Interviewer: The target is ferrous iron transport protein A from a Bacillota bacterium, possibly only one domain of it.
Target sequence: MAGRSYKTEKVVSLAALSPWEKGIILRLPEDWLLVRRLAACGLLPGVEVVVQRRQPAYIIQAGAARIALDRRTAAGIMVLTGGEQ
The binder is a 64-residue miniprotein.
Starting binder: QEYYSKEEIPEMISEEVIMNMSRSSLERVYRIFDKYMKKNPRPEKKFRKKFRLVKRLLREMEEQ

Modelled complex:
Amino acid sequence: MAGRSYKTEKVVSLAALSPWEKGIILRLPEDWLLVRRLAACGLLPGVEVVVQRRQPAYIIQAGAARIALDRRTAAGIMVLTGGEQ
Amino acid sequence: QEYYSKEEIPEMISEEVIMNMSRSSLERVYRIFDKYMKKNPRPEKKFRKKFRLVKRLLREMEEQ
């Protein structure tokens, strides 16, 4: 009955998440063209993402979509992680 | 590694972020703001506005 999983909420870069960790996007990089491309892939502020792999590229699941990001792009995306699971 | 205190997290959650959230994400954020408000009896207007927005969106989703 009782929920057992809890992690302290924190804000980190997407690049800092381990595989299978979830985060809610809080902020995208300031590069306008990059923002357009991320948005076209479904990566927007407020969207929940799961990191599936970190190497050789970051593979991110957002809904039904899987998106490959390089490390630099992933490092520029801030996410809220933690809380109840 | 970048950490923010629990009191800093409500600042990081913009109205734009709130407007795009799923129901489950809004429920998580509701709890974050609820804790913040209970620990801060005189919260700044910007945080009260965000919390009202979260509550409004959750209410609208229940009315469907």
């Amino acid at each position: 009955m009782a929920g057992r999983s809890y992690k302290t909420e924190k804000v980190v870069s997407l690049a800092a998440l381990s595989p299978w960790e979830k985060g809610i996007i809080l902020r995208l990089p300031e590069d306008w063209l990059l923002v357009r491309r991320l948005a076209a892939c479904g990566l927007l502020p407020g969207v929940e993402v799961v990191v599936q792999r970190r190497q050789p590229a970051y593979i991110i699941q957002a809904g039904a979509a899987r998106i490959a990001l390089d490390r630099r792009t992933a490092a520029g995306i801030m996410v809220l992680t933690g809380g109840e699971q | 590694q970048e950490y923010y205190s629990k009191e800093e997290i409500p600042e990081m959650i913009s109205e734009e972020v709130i407007m795009n959230m799923s129901r489950s994400s809004l429920e998580r954020v509701y709890r974050i703001f609820d804790k913040y408000m209970k620990k801060n009896p005189r919260p700044e207007k910007k945080f009260r506005k965000k919390f009202r927005l979260v509550k409004r969106l959750l209410r609208e989703m229940e009315e469907q």
How does the starting design sit on the target?

Designer: Mostly through its first half. Binder Tyr4, Ile9 and Met12 lie near target Val11 and Glu9, and Lys6 forms a salt bridge with Glu9. In helix 2, Glu16 and Val17 meet target Pro45, Val17 also reaches Leu26 and Gly46, and the Asn20 side chain hydrogen-bonds to the backbone of Pro45. Met21 rests against Ile24 and Gly46. From helix 3, Arg28 hydrogen-bonds to the backbone of Gly82, while Ile32 covers Glu9 and Leu80. All of this, structures and outcomes alike, is computed rather than measured, so experiments could disagree.

Interviewer: Start with helix 2. True or false: Val17→Leu makes the binder a weaker binder of the target?

Designer: True, it is predicted to become much weaker, so the template stays as it is. Leu17 still touches target Leu26, Pro45 and Gly46, as Val17 did. Around it, though, Glu16 and Asn20 lose Pro45, and Met21 loses Ile24. Perhaps the larger side chain crowds this spot; new contacts from Tyr3 and Ile9 don't compensate.

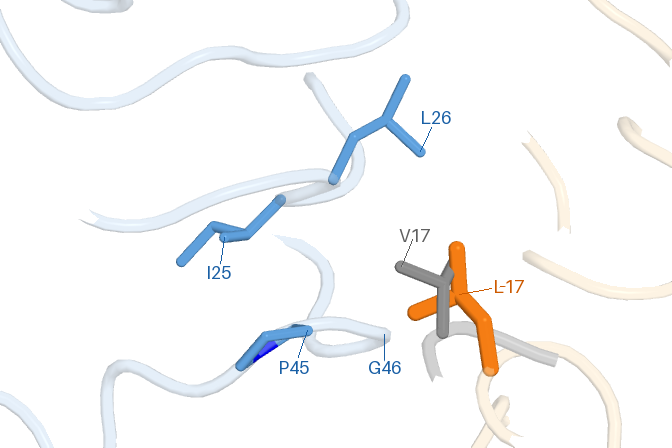
Binder Val17→Leu, shown beside target Ile25, Leu26, Pro45 and Gly46, with the old side chain gray, the new one orange and the target blue. Throughout, dashed lines are the polar contacts of just the one model drawn; only those that persist from model to model count as bonds in the text.

Interviewer: Would the binder bind better or worse after Asn20→Gln, also in helix 2?

Designer: Worse, by the prediction, and the template is unchanged. Asn20 hydrogen-bonds to the backbone of target Pro45; Gln20 only brushes Pro45 and Gly46. The amide group is the same, so the extra length probably places it poorly. Glu16 and Met21 also lose contacts nearby.

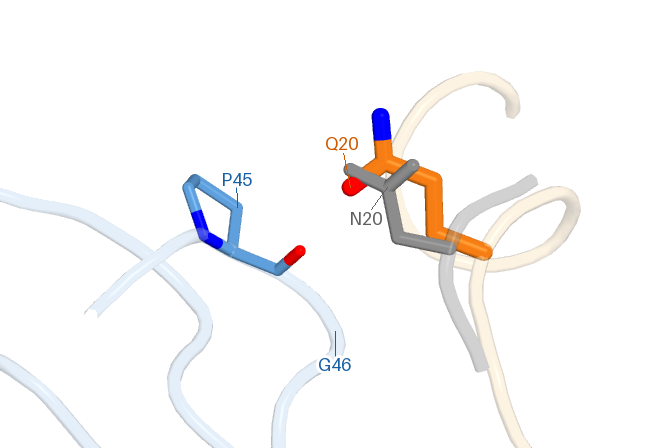
Binder Asn20→Gln beside target Pro45 and Gly46.

Interviewer: Is the Arg31→Tyr variant, in helix 3, a stronger binder than the template?

Designer: No, the two are predicted to be equivalent, and Arg31 stays. Arg31 makes only light contact with target Glu84, and Tyr31 makes equally light contact with target Tyr6 and Glu9. With so little at stake on either side, a flat result seems reasonable.

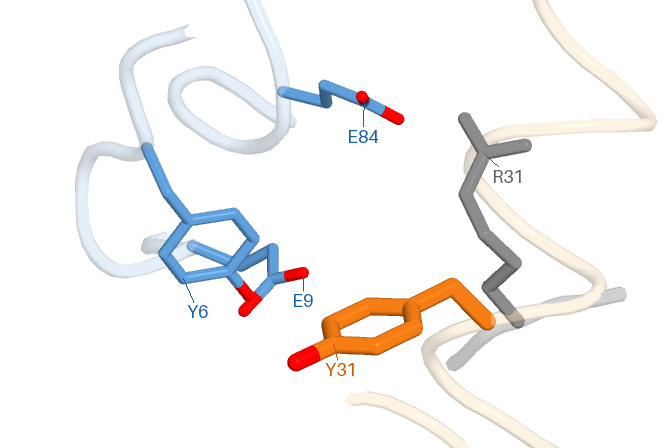
Binder Arg31→Tyr, with target Tyr6, Glu9 and Glu84 drawn.

Interviewer: Is it true, as my colleague thinks, that the Lys6→Tyr variant binds the target more poorly than the template?

Designer: Your colleague is right, as far as the model can tell, and the template keeps Lys6. That lysine, in helix 1, pairs its positive charge with target Glu9. Tyr6 carries no such charge and finds no lasting contact. Glu16 and Met21 lose contacts too, so the missing salt bridge may be only part of the story.

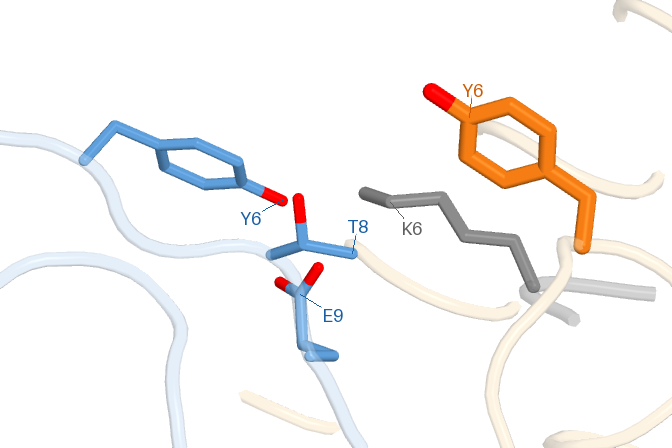
Binder Lys6→Tyr near target Tyr6, Thr8 and Glu9.

Interviewer: Same position, then. True or false: Lys6→Gln makes it a weaker binder?

Designer: False; predicted binding barely shifts, and Lys6 is kept. Gln6 gives up the salt bridge, but its side chain hydrogen-bonds to the backbone of target Glu9. A polar group that still finds a partner may be enough here, which would fit the poorer result with tyrosine.

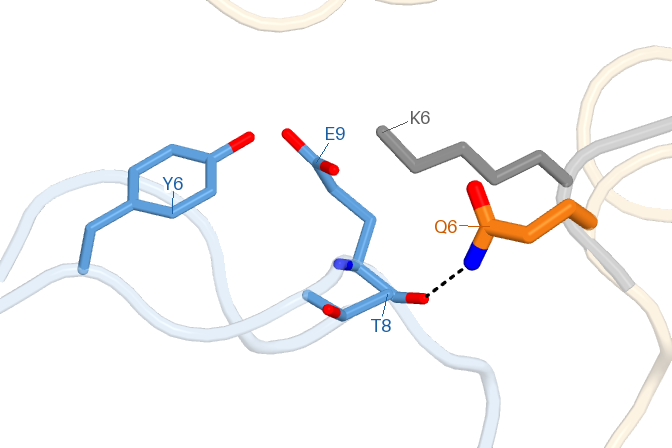
Binder Lys6→Gln near target Tyr6, Thr8 and Glu9.

Interviewer: Further along helix 1, would the binder bind better or worse after Ile9→Tyr?

Designer: Much worse, according to the prediction, so Ile9 remains. Oddly, the contacts look richer: Ile9 rests on target Glu9, whereas Tyr9 touches Glu9, Val11 and Leu80 and hydrogen-bonds to the backbone of Glu9. The contacts don't explain the drop. The bulk of the aromatic ring may carry a cost that they don't show.

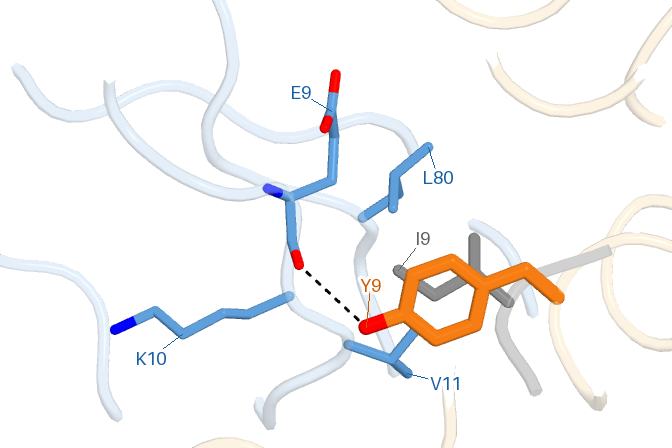
Binder Ile9→Tyr against target Glu9, Lys10, Val11 and Leu80.

Interviewer: And in helix 3, is the Ile32→Ala variant a stronger binder than the template?

Designer: No, it is predicted to be far weaker, and the template holds. Ile32 covers target Glu9 and Leu80. With alanine, the model can't settle on a reliable placement, so there are no new contacts to interpret. Losing most of a greasy side chain beside Leu80 is the likely reason.

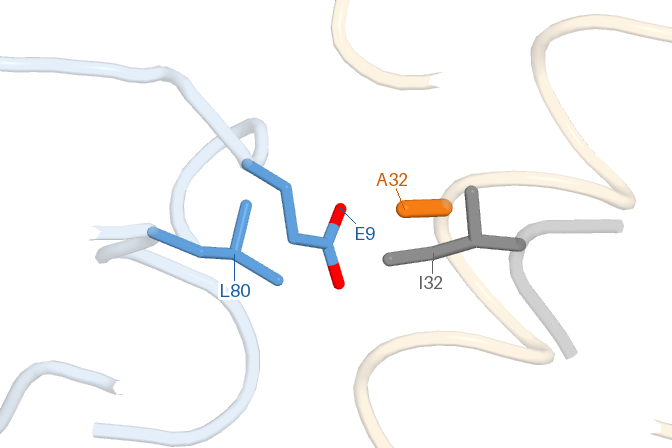
Binder Ile32→Ala, with target Glu9 and Leu80 drawn.

Interviewer: Back to position 17. My colleague thinks the Val17→Met variant binds more poorly than the template. Is that so?

Designer: Yes, the prediction agrees with your colleague, and Val17 stays. Met17 meets the same target residues, Leu26, Pro45 and Gly46. Yet Glu16 and Asn20 again lose Pro45, and Met21 loses Ile24. A new salt bridge from binder Lys35 to target Glu9 doesn't rescue it. As with leucine, the larger side chain may be the problem.

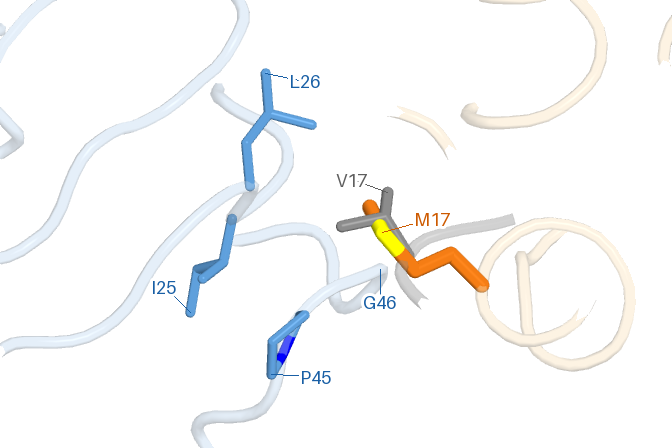
Binder Val17→Met beside target Ile25, Leu26, Pro45 and Gly46.

Interviewer: True or false: Tyr3→Asp, in the loop before helix 1, gives a weaker binder?

Designer: False; the candidate is predicted to bind about as well, and Tyr3 is retained. Both Tyr3 and Asp3 only graze target Val11. Nearby, Tyr4 picks up Val12 and Met78 while Glu16 loses Pro45. A side chain with so light a contact can probably change without much effect.

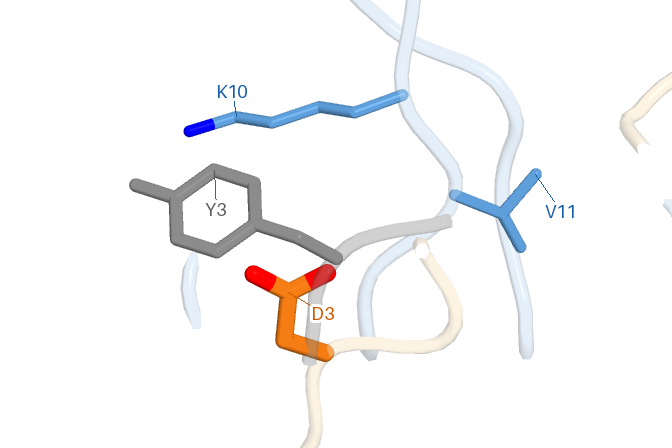
Binder Tyr3→Asp near target Lys10 and Val11.

Interviewer: Would the binder bind better or worse after Met12→Leu, in helix 1?

Designer: Better, by the prediction, so Leu12 is carried forward into the template. Both side chains sit against target Val11, and Tyr4 additionally gains Met78. Leucine is oily like methionine but less flexible, which may help it hold its place.

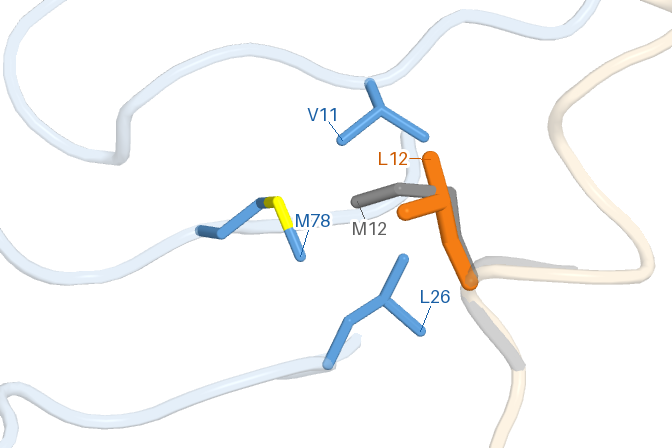
Binder Met12→Leu, with target Val11, Leu26 and Met78 drawn.

Interviewer: With Leu12 in place, is the Val17→Leu variant now a stronger binder than the template?

Designer: No, it is again predicted to be much weaker, and Val17 stays. The pattern repeats: Leu17 keeps target Leu26, Pro45 and Gly46, but Glu16 and Asn20 lose Pro45 and Met21 loses Ile24. Lys35 gains a salt bridge with target Glu9, to no evident benefit. The change at position 12 hasn't made room for leucine here.

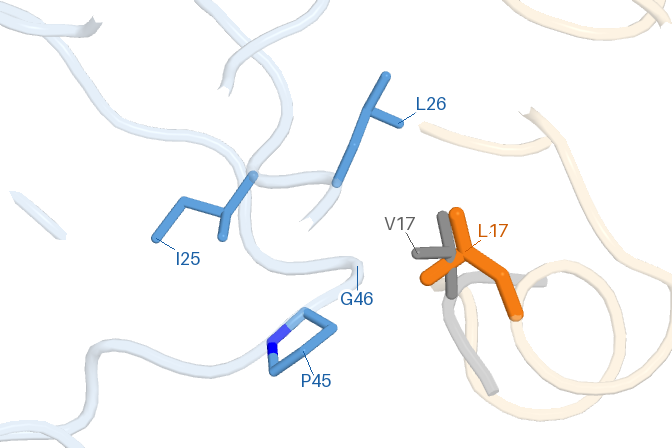
Binder Val17→Leu in the Leu12 template, beside target Ile25, Leu26, Pro45 and Gly46.

Interviewer: Is it true, as my colleague believes, that Leu12→Ile makes a poorer binder than the template?

Designer: Yes, much poorer in the model, so Leu12 stays. Leu12 sits on target Val11; Ile12 leaves it and touches Leu26 instead. Glu16 also loses Pro45, while Glu2 and Tyr3 gain contacts. Since the two side chains are equally oily, shape is the likelier cause.

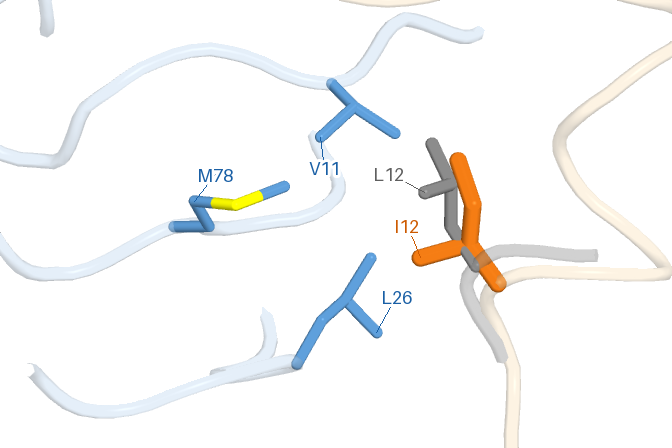
Binder Leu12→Ile near target Val11, Leu26 and Met78.

Interviewer: True or false: Glu2→Asp, in the opening loop, weakens the binder?

Designer: False; predicted binding hardly moves, and Glu2 is kept. In this template Glu2 lightly touches target Val11 and Val12, and Asp2 lightly touches Val11 and Ser13. The charge is the same and the contact slight, so little seems to depend on the length.

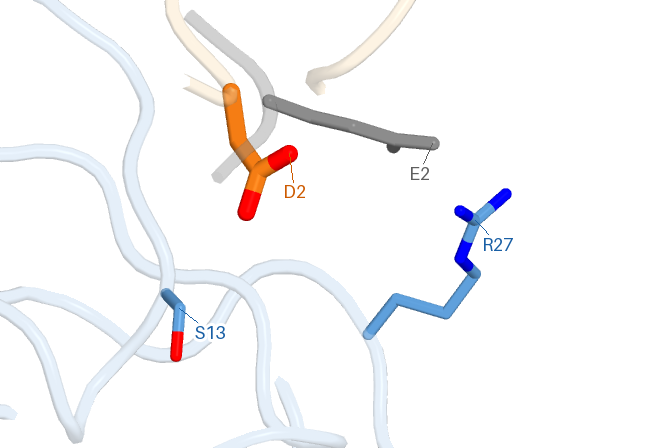
Binder Glu2→Asp, with target Ser13 and Arg27 drawn.

Interviewer: Would it bind better or worse after Ile13→Leu, just past helix 1?

Designer: Neither; it is expected to be similar, and Ile13 remains. Either side chain makes only marginal contact with target Leu26 and Leu80. Asn20 gains a contact with Gly46, without visible gain overall. One oily residue replacing another at the margin plausibly changes little.

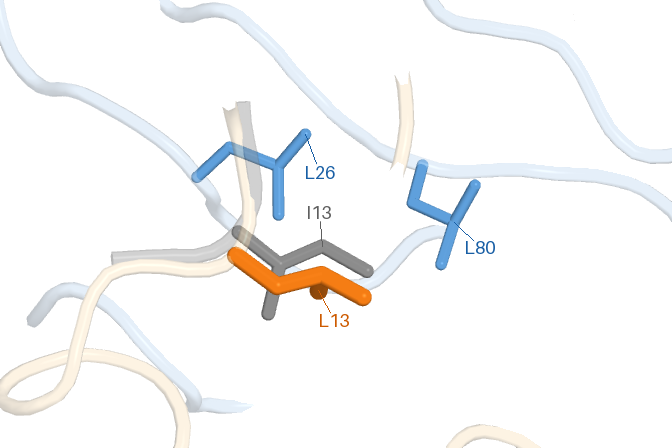
Binder Ile13→Leu near target Leu26 and Leu80.

Interviewer: Is the Asn20→His variant a stronger binder than the template?

Designer: No, weaker, the model suggests, and Asn20 stays. The hydrogen bond to the backbone of target Pro45 disappears, leaving His20 with faint contact to Pro45 and Gly46. Glu16 loses Pro45 and Val17 loses Gly46. Histidine is polar too, so polarity alone doesn't seem to replace asparagine.

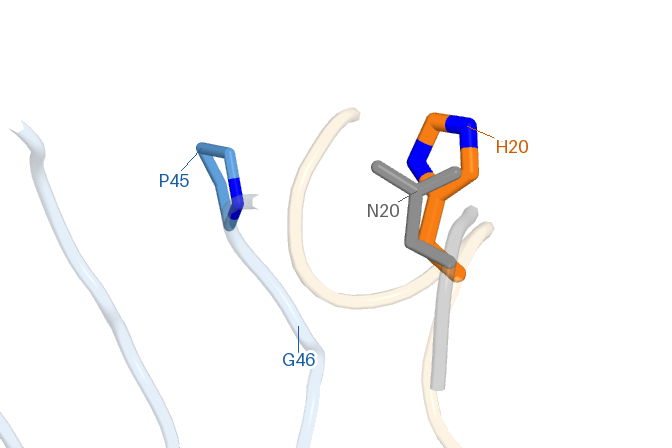
Binder Asn20→His beside target Pro45 and Gly46.

Interviewer: My colleague expects Val17→Arg to bind more poorly than the template. Your opinion?

Designer: I share it: the prediction is much weaker binding, and the template is unchanged. Val17 touches target Leu26, Pro45 and Gly46, but the arginine candidate gets no dependable placement. A long, charged side chain probably suits this partly oily surface badly.

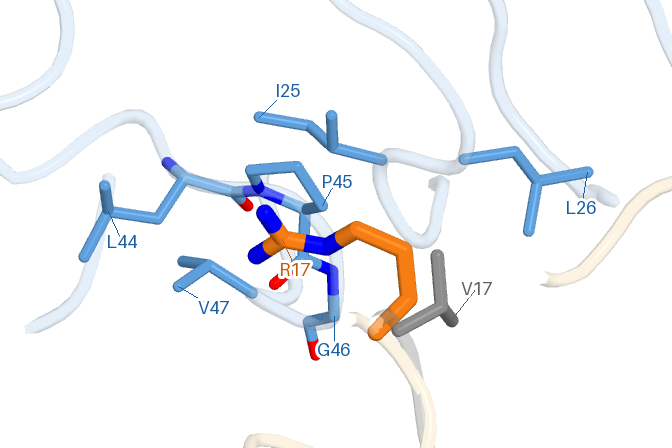
Binder Val17→Arg laid onto the earlier design's pose, with target Ile25, Leu26, Leu44, Pro45, Gly46 and Val47 drawn.

Interviewer: True or false: Val17→Ala makes a weaker binder?

Designer: False, it is predicted to become stronger, and Ala17 joins Leu12 in the template. On paper it loses contacts: Ala17 keeps target Pro45 but gives up Leu26 and Gly46, and Met21 loses Ile24. The contacts alone wouldn't forecast a gain. A smaller side chain may relieve crowding, in line with the poorer results for leucine and methionine.

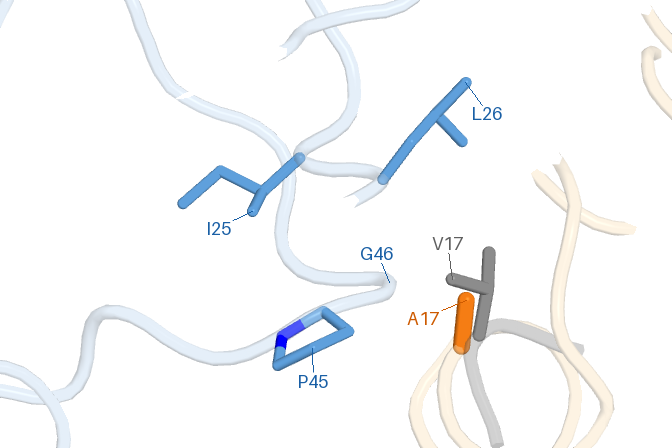
Binder Val17→Ala beside target Ile25, Leu26, Pro45 and Gly46.

Interviewer: Would the binder bind better or worse after Ala17→Trp?

Designer: Far worse, by the prediction, so Ala17 stays. Ala17 rests on target Pro45, whereas the tryptophan candidate has no trustworthy placement. The large ring system is probably too big for this spot.

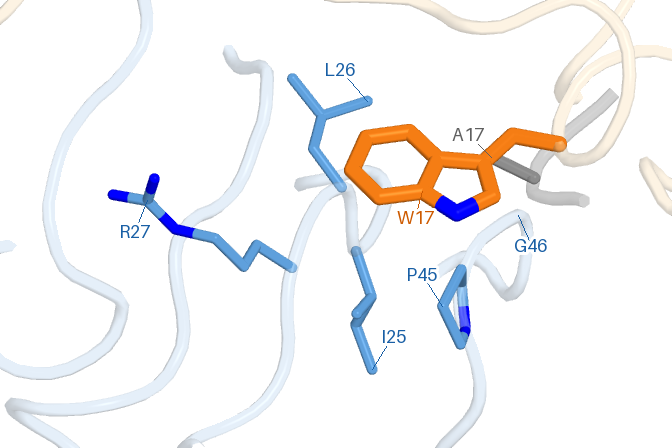
Binder Ala17→Trp near target Ile25, Leu26, Arg27, Pro45 and Gly46.

Interviewer: Which design comes out best overall?

Designer: The template with Met12→Leu/Val17→Ala, predicted to bind far better than the starting design.
Final binder: QEYYSKEEIPELISEEAIMNMSRSSLERVYRIFDKYMKKNPRPEKKFRKKFRLVKRLLREMEEQ
Its modelled interface is confident. Asn20 keeps its hydrogen bond to the backbone of target Pro45, Arg31 now forms a salt bridge with Glu84, and Lys6 rests on Thr8.

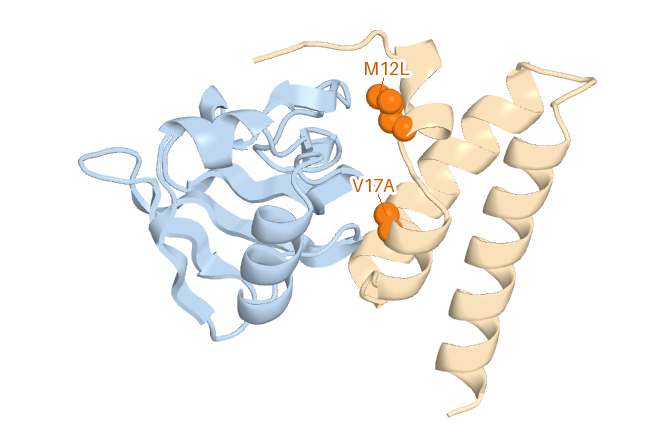
The whole final complex, with the target pale blue, the binder pale orange, and the side chains that differ from the start as orange spheres.

Interviewer: So what does this target want from a binder?

Designer: The predictions favor oily side chains of the right shape in helices 1 and 3: leucine at 12 against target Val11, and isoleucine at 9 and 32 near Glu9 and Leu80. Avoid isoleucine at 12, tyrosine at 9 and alanine at 32. At 17, facing Pro45, they favor small: alanine over valine, with leucine, methionine, arginine and tryptophan all poorer. At 20, keep asparagine for the Pro45 backbone, since glutamine and histidine both lose that bond. Position 6 seems to want a polar side chain near Glu9; lysine and glutamine look interchangeable, tyrosine worse. Positions 2, 3, 13 and 31 tolerated the single change tried at each. Arg28 reaches the backbone of Gly82, but it was never varied, so its importance is untested. And count contacts with caution: Tyr9 gained some and fared far worse, while Ala17 lost some and fared better.